# Binder edits against a histidine-containing phosphotransfer protein

Target, a histidine-containing phosphotransfer protein from flowering plants (Mesangiospermae): MEVGQMQRRLIEYTKSLFMEGILDDQFLQLQQLQDESNPDFVVEVVSLFFQDAEKLLNDITRALDQQSVDFPKVDAHVHQLKGSSASVGAQRVKNGCIAFRNFCEEQNVDGSLRCLQQIKQEYYHVKNKLEALFRLEQQIVAAGGSVPMMELSF

Starting minibinder, 72 residues: SDAEAEIEARFQQHAARLRELAEQIKTSGDPPKALQRPLVMAEMMASHLRTMSGGNEEILDRLDALVEELLQ

Co-folded model of the target and the binder:
Amino acid sequence: MEVGQMQRRLIEYTKSLFMEGILDDQFLQLQQLQDESNPDFVVEVVSLFFQDAEKLLNDITRALDQQSVDFPKVDAHVHQLKGSSASVGAQRVKNGCIAFRNFCEEQNVDGSLRCLQQIKQEYYHVKNKLEALFRLEQQIVAAGGSVPMMELSF
Amino acid sequence: SDAEAEIEARFQQHAARLRELAEQIKTSGDPPKALQRPLVMAEMMASHLRTMSGGNEEILDRLDALVEELLQ
Repeated sequence: MEVGQMQRRLIEYTKSLFMEGILDDQFLQLQQLQDESNPDFVVEVVSLFFQDAEKLLNDITRALDQQSVDFPKVDAHVHQLKGSSASVGAQRVKNGCIAFRNFCEEQNVDGSLRCLQQIKQEYYHVKNKLEALFRLEQQIVAAGGSVPMMELSF
Repeated sequence: SDAEAEIEARFQQHAARLRELAEQIKTSGDPPKALQRPLVMAEMMASHLRTMSGGNEEILDRLDALVEELLQ
């Protein structure tokens, strides 16, 4: 596959993630901070998000599995996941966290469990999409090309 | 433990310094990438340490370096 075709595919793939609401403008802001002197900036920030999200999801799962659910503790974990998701522009995960906090306020165990499963689905969905995006970027660089800068227009 | 308390103290010290630096950068108007990039990374690392409970010495050392970079 030619470098130019890979670059067009990257642009189209990235645009689809924004149009589907998987990513929001915060992700674009991260991309704008990356340059030739800091080529791994986005990957490094997103890697911290992956580590945090997976630990937080595990902690939430364990906390909801207790005989007596400590909802303030669950809510604190969800608040942190919301913040980390917002920082990288993972819009659907962030929105899931907002809904989850409502169930925690109501002390609704069944609603919290259902919402947790939806958040896990959205998290692994955006993780898979971002990993594919980073792999396509690496393929472009390996072929001697440059990763095009995303520009929002109109 | 004493080790956990020391890690928490380092984290709180950095959080206080980051808040001061963020205010200084905010008053500069449109700050350059050289200030924004290490600030974003430092904030992500601080959040990461809070999530991991008890901190991580390697991450704390990287946070130290980023805070010092911002102070230059």

The site was largely helical. The target's Leu33, Phe41, Val45 and Leu48 formed a nonpolar surface, bordered by Asp35, Asn38, Glu44, Gln51, Asp52 and Gln80, and the binder met it mainly with its second helix. All structures and effects on binding described here are computed estimates, presumably reasonable but not measured. Each variant was made from the best design so far, called the parent sequence.

1. Methionine 44 to threonine with histidine 48 to lysine brought a predicted decline in affinity from the parent sequence. In the second helix, the shorter Thr44 lost target Val45, while Lys48 exchanged a hydrogen bond to target Asp52 for one to target Gln51. The binder's Thr51 also lost its bond to target Gln80. Neither edit could be blamed alone.

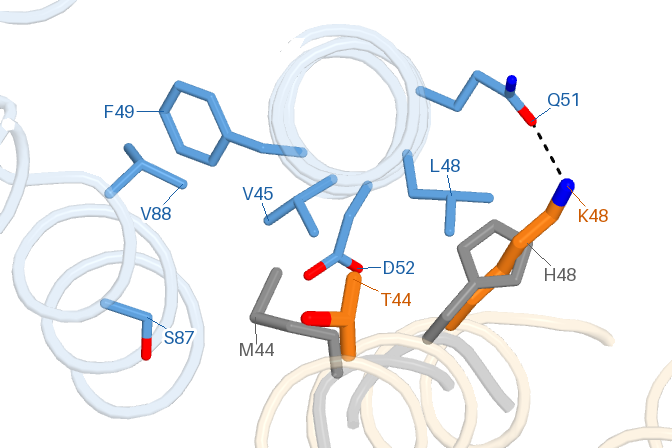
Methionine 44 to threonine and histidine 48 to lysine (old side chains gray, new ones orange) beside target Val45, Leu48, Gln51 and Asp52 (blue). In every panel, a dashed line is a polar contact in that particular model; a bond that most other predictions lack is treated as absent in the text.

2. The histidine 48 to asparagine variant was modelled as neither stronger nor weaker than the parent sequence, and was not kept. The amide preserved the packing against target Leu48 and the hydrogen bond to target Asp52. New bonds from the binder's Ser47 to target Asp52 and Gln80 may have offset lost contact with target Gln51.

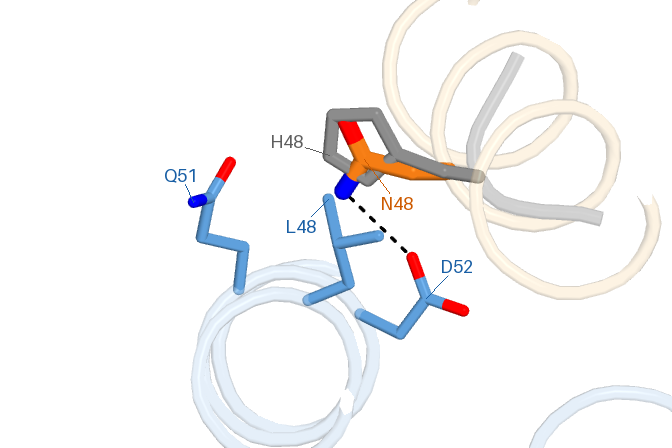
Histidine 48 to asparagine, with target Leu48, Gln51 and Asp52.

3. Serine 47 to glutamine seemed inconsequential for predicted binding, and the parent sequence stood. Serine, in the second helix, had only grazed target Asp52 and Gln80, whereas the longer glutamine hydrogen-bonded to target Ser87. The binder's Arg50 and Thr51 let go of Gln80, perhaps cancelling that gain.

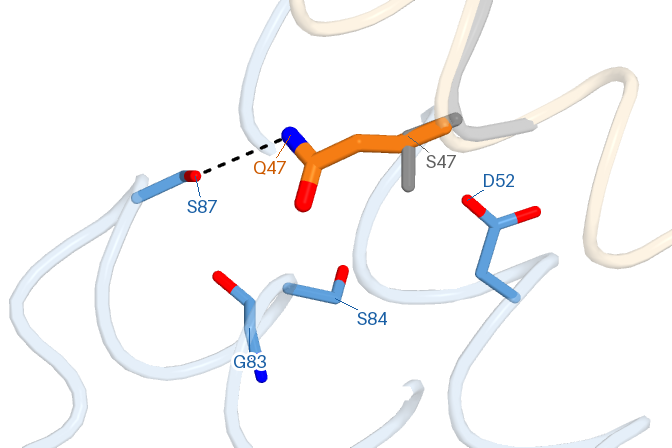
Serine 47 to glutamine, with target Asp52, Ser84 and Ser87.

4. Arginine 37 to glutamate with arginine 62 to tryptophan lowered the computed affinity. In the second helix, Glu37 still lay against target Asn38 and Phe41, but its negative charge faced target Asp35, where arginine had formed a salt bridge. In the third helix, Trp62 gave up a salt bridge to target Glu44. Either change could have contributed.

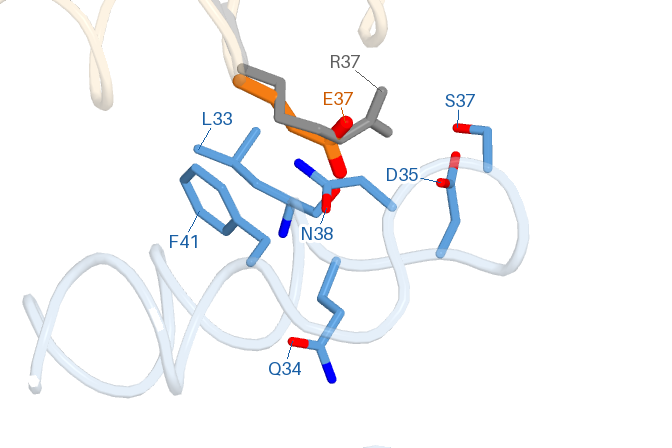
Arginine 37 to glutamate, with target Asp35, Asn38 and Phe41.

5. The methionine 44 to leucine variant was predicted to be a weaker binder than the parent sequence. Leucine kept target Val45 but lost target Leu48, the reverse of threonine. The long, flexible methionine probably suited this surface because it could span both.

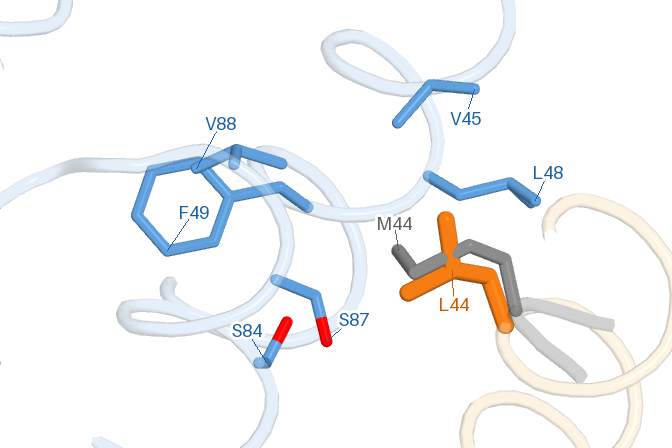
Methionine 44 to leucine, with target Val45, Leu48 and Phe49.

6. Glutamine 36 to isoleucine with methionine 45 to tyrosine appeared highly favorable to predicted binding, and this variant became the parent sequence. Both edits lay in the second helix. Ile36 met target Leu33 as glutamine had, but with a wholly nonpolar side chain, and Tyr45 rested on target Leu48, which methionine had scarcely reached. Better burial of these leucines was a likely cause, though each edit's share was unknown.

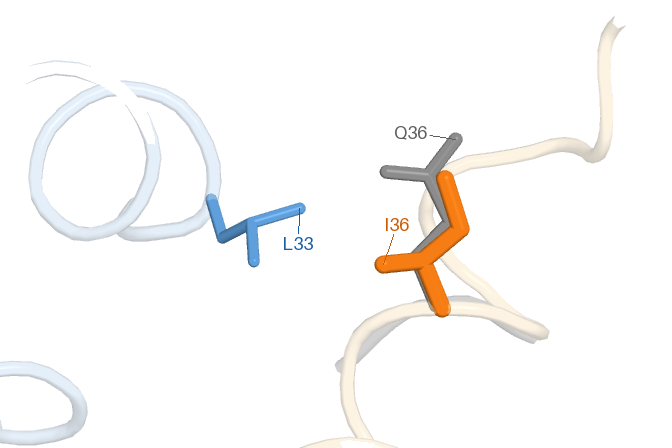
Glutamine 36 to isoleucine, with target Leu33.

7. Histidine 48 to asparagine, made in the new parent sequence, brought a decline in expected affinity. Asparagine retained target Leu48 and hydrogen-bonded to target Gln51 and Asp52, but lacked the ring's packing against those two. The contacts did not clearly explain why a previously neutral edit now carried a cost.

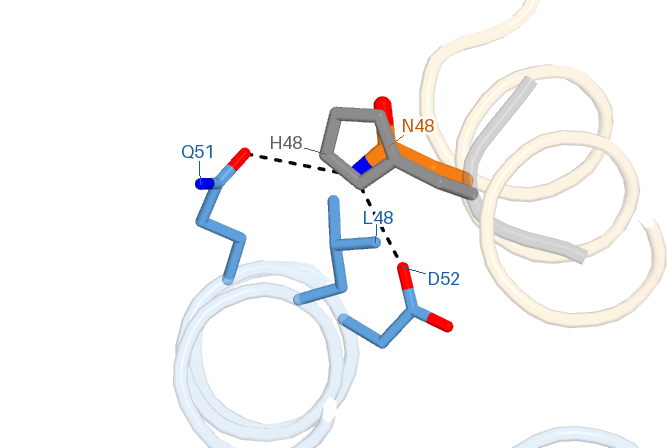
Histidine 48 to asparagine, beside target Leu48, Gln51 and Asp52.

8. The lysine 33 to histidine variant was computed to bind about as well as the parent sequence, and was not adopted. This second-helix position stayed against target Leu33 but lost its hydrogen bond to the backbone of target Gln32, suggesting that the bond mattered little.

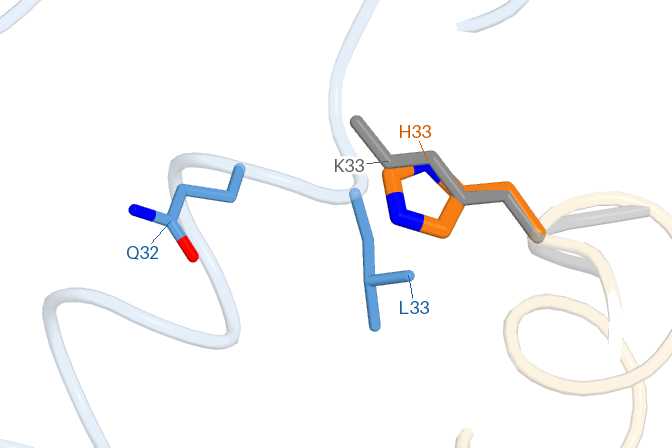
Lysine 33 to histidine, with target Gln32 and Leu33.

9. Arginine 37 to valine with arginine 50 to leucine seemed highly unfavorable to modelled binding. The variant could not be placed reliably on the target, so its contacts were unknown. Valine could not supply the salt bridge to target Asp35, while Arg50, further along the second helix, had only brushed target Gln80. The two effects were not separated.

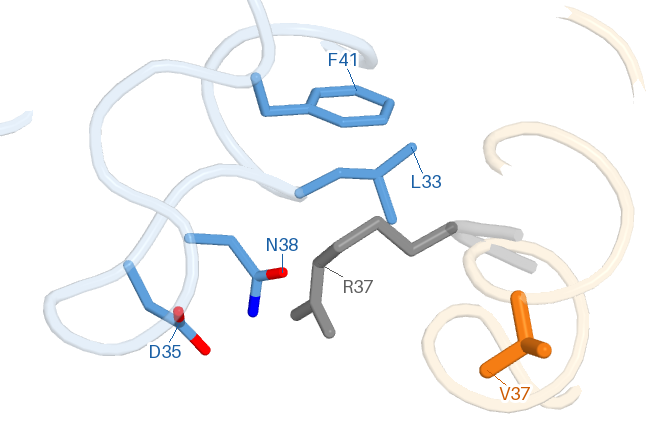
Arginine 37 to valine, laid onto the earlier design's pose, with target Leu33, Asp35, Asn38 and Phe41.

10. Arginine 62 to phenylalanine caused a steep fall in predicted affinity. Although Arg62 had paired with target Glu44 in the starting design, it made no lasting target contact in this parent sequence, and neither did phenylalanine. The contacts left the loss unexplained.

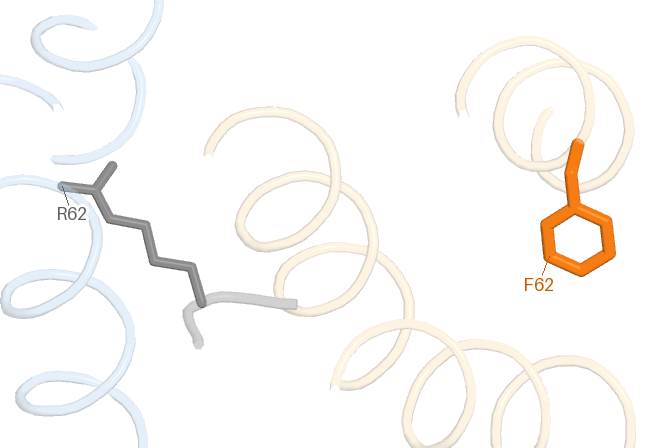
Arginine 62 to phenylalanine, with the old binder laid onto the new pose and no target residue near enough to draw.

11. The histidine 48 to arginine variant was modelled as a far weaker binder. Arginine formed a salt bridge with target Asp52 and a hydrogen bond to target Gln51, but lost histidine's packing against both and against target Leu48. The binder's Thr51 and Met52 also shed contacts. Fit apparently counted for more here than complementary charge.

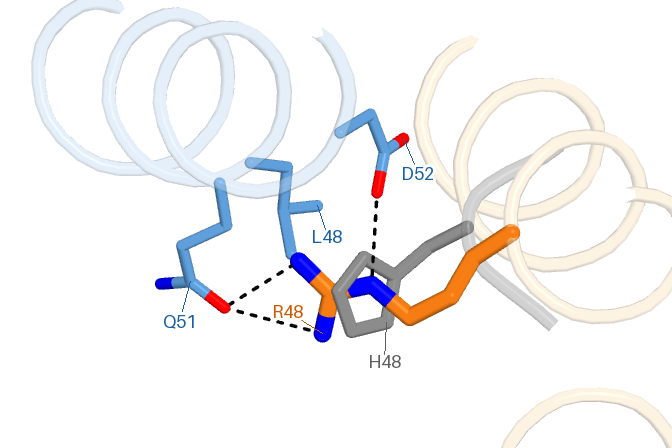
Histidine 48 to arginine, with target Leu48, Gln51 and Asp52.

12. Isoleucine 36 to phenylalanine appeared unfavorable to computed binding. Both residues lay against target Leu33, so the contacts gave no clear reason, though the bulkier, flat ring may have fitted less well.

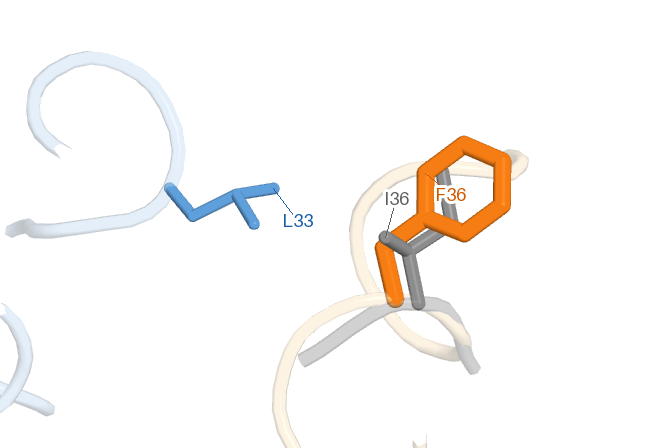
Isoleucine 36 to phenylalanine, with target Leu33.

13. Tyrosine 45 to arginine brought a large decline in expected affinity. Tyrosine had covered target Leu48, whereas arginine only skimmed it and formed no salt bridge with nearby target Glu44. The ring's nonpolar packing therefore seemed important.

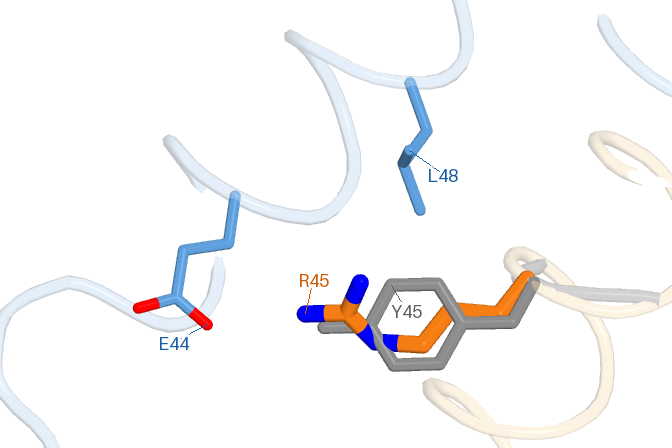
Tyrosine 45 to arginine, with target Glu44 and Leu48.

14. The variant combining tyrosine 45 to lysine and methionine 52 to lysine was predicted to bind far more weakly. Lys45 hardly reached target Leu48. Lys52, also in the second helix, gave up methionine's packing against target Gln51 and Lys55, and only grazed the like-charged Lys55. The preceding variant suggested that losing tyrosine could account for much of the decline.

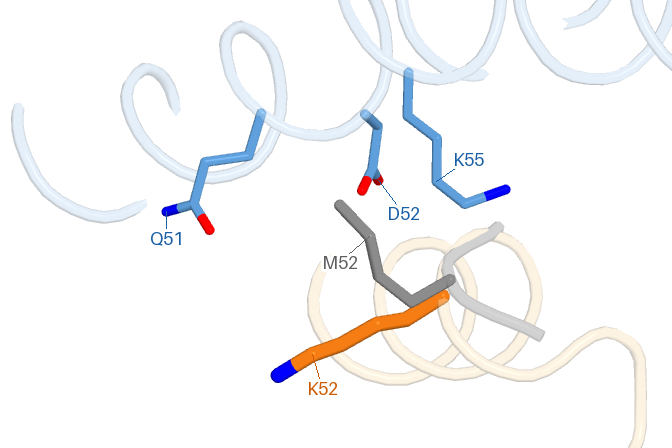
Methionine 52 to lysine, with target Gln51, Asp52 and Lys55.

15. Arginine 37 to methionine seemed unfavorable to modelled binding. Methionine preserved the packing against target Asn38 and Phe41, but lost the salt bridge to target Asp35 and the hydrogen bond to the backbone of target Leu33. This single edit pointed to a role for arginine's charged tip.

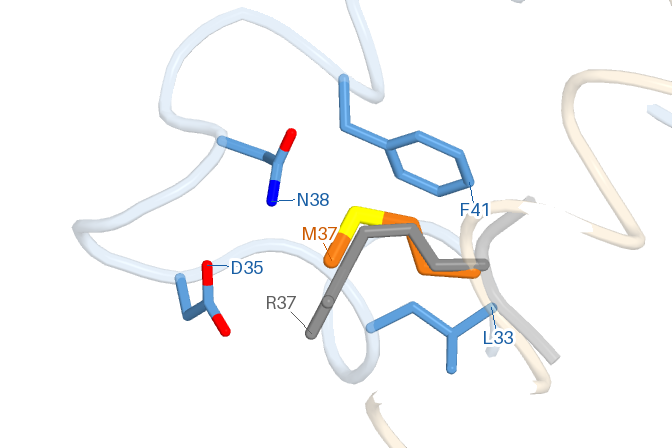
Arginine 37 to methionine, with target Leu33, Asp35, Asn38 and Phe41.

16. Methionine 52 to asparagine produced no clear departure in predicted affinity, and was not retained. Asparagine stayed against target Lys55 and traded contact with target Gln51 for a hydrogen bond to target Asp52, apparently an even exchange at this polar edge.

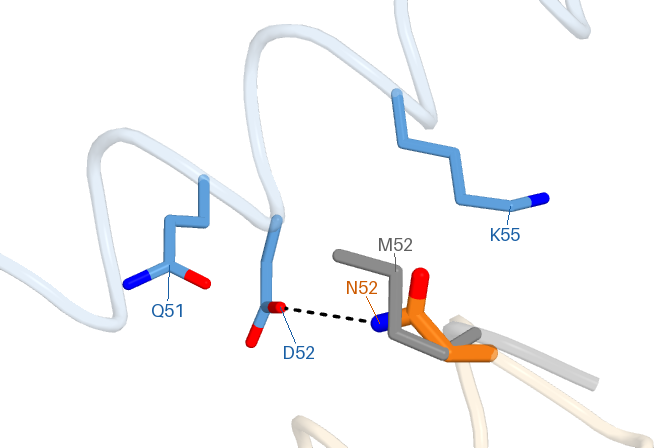
Methionine 52 to asparagine, with target Gln51, Asp52 and Lys55.

17. The proline 38 to phenylalanine variant was computed to be a far stronger binder, and the edit was kept. Neither residue made sustained contact with the target, but the binder's first helix now did. Its Arg10 hydrogen-bonded to target Gln51, and its Arg17 formed a hydrogen bond to target Asn38 and a salt bridge with target Glu44. Replacing proline may have steadied the second helix or changed how the helices packed together.

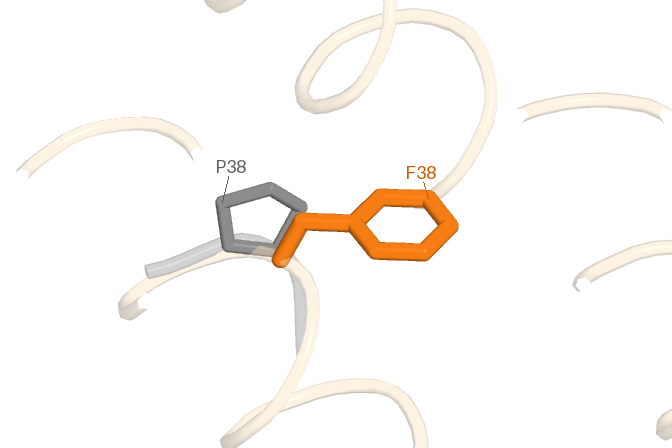
Proline 38 to phenylalanine, with no target residue near enough to draw.

The best design carried glutamine 36 to isoleucine, proline 38 to phenylalanine and methionine 45 to tyrosine. It had a confidently modelled interface and was predicted to bind far better than the starting design.

Final sequence: SDAEAEIEARFQQHAARLRELAEQIKTSGDPPKALIRFLVMAEMYASHLRTMSGGNEEILDRLDALVEELLQ

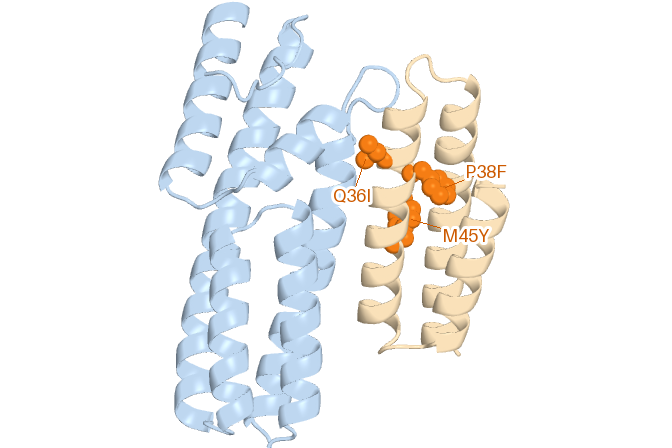
The final complex, with the target pale blue, the binder pale orange and side chains that differ from the start as orange spheres.

The predictions favored a binder helix that covered the target's Leu33, Phe41, Val45 and Leu48 with well-fitted hydrophobic groups: aliphatic Ile36 and Val40, flexible Met41 and Met44, and aromatic Tyr45. At the margins they favored Arg37 opposite target Asp35, and His48, which combined packing with a hydrogen bond to target Asp52. Phenylalanine at binder position 38 was preferred to proline, and came with polar contacts from the first helix. Binder positions 33, 47 and 52 tolerated histidine, glutamine and asparagine, respectively.

On the binder, the predictions argued against a large ring at 36, loss of the positive charge at 37, shorter branched residues at 44, and long basic side chains at 45 or 48. They also disfavored an aromatic replacement for Arg62, even where that arginine had no lasting partner on the target.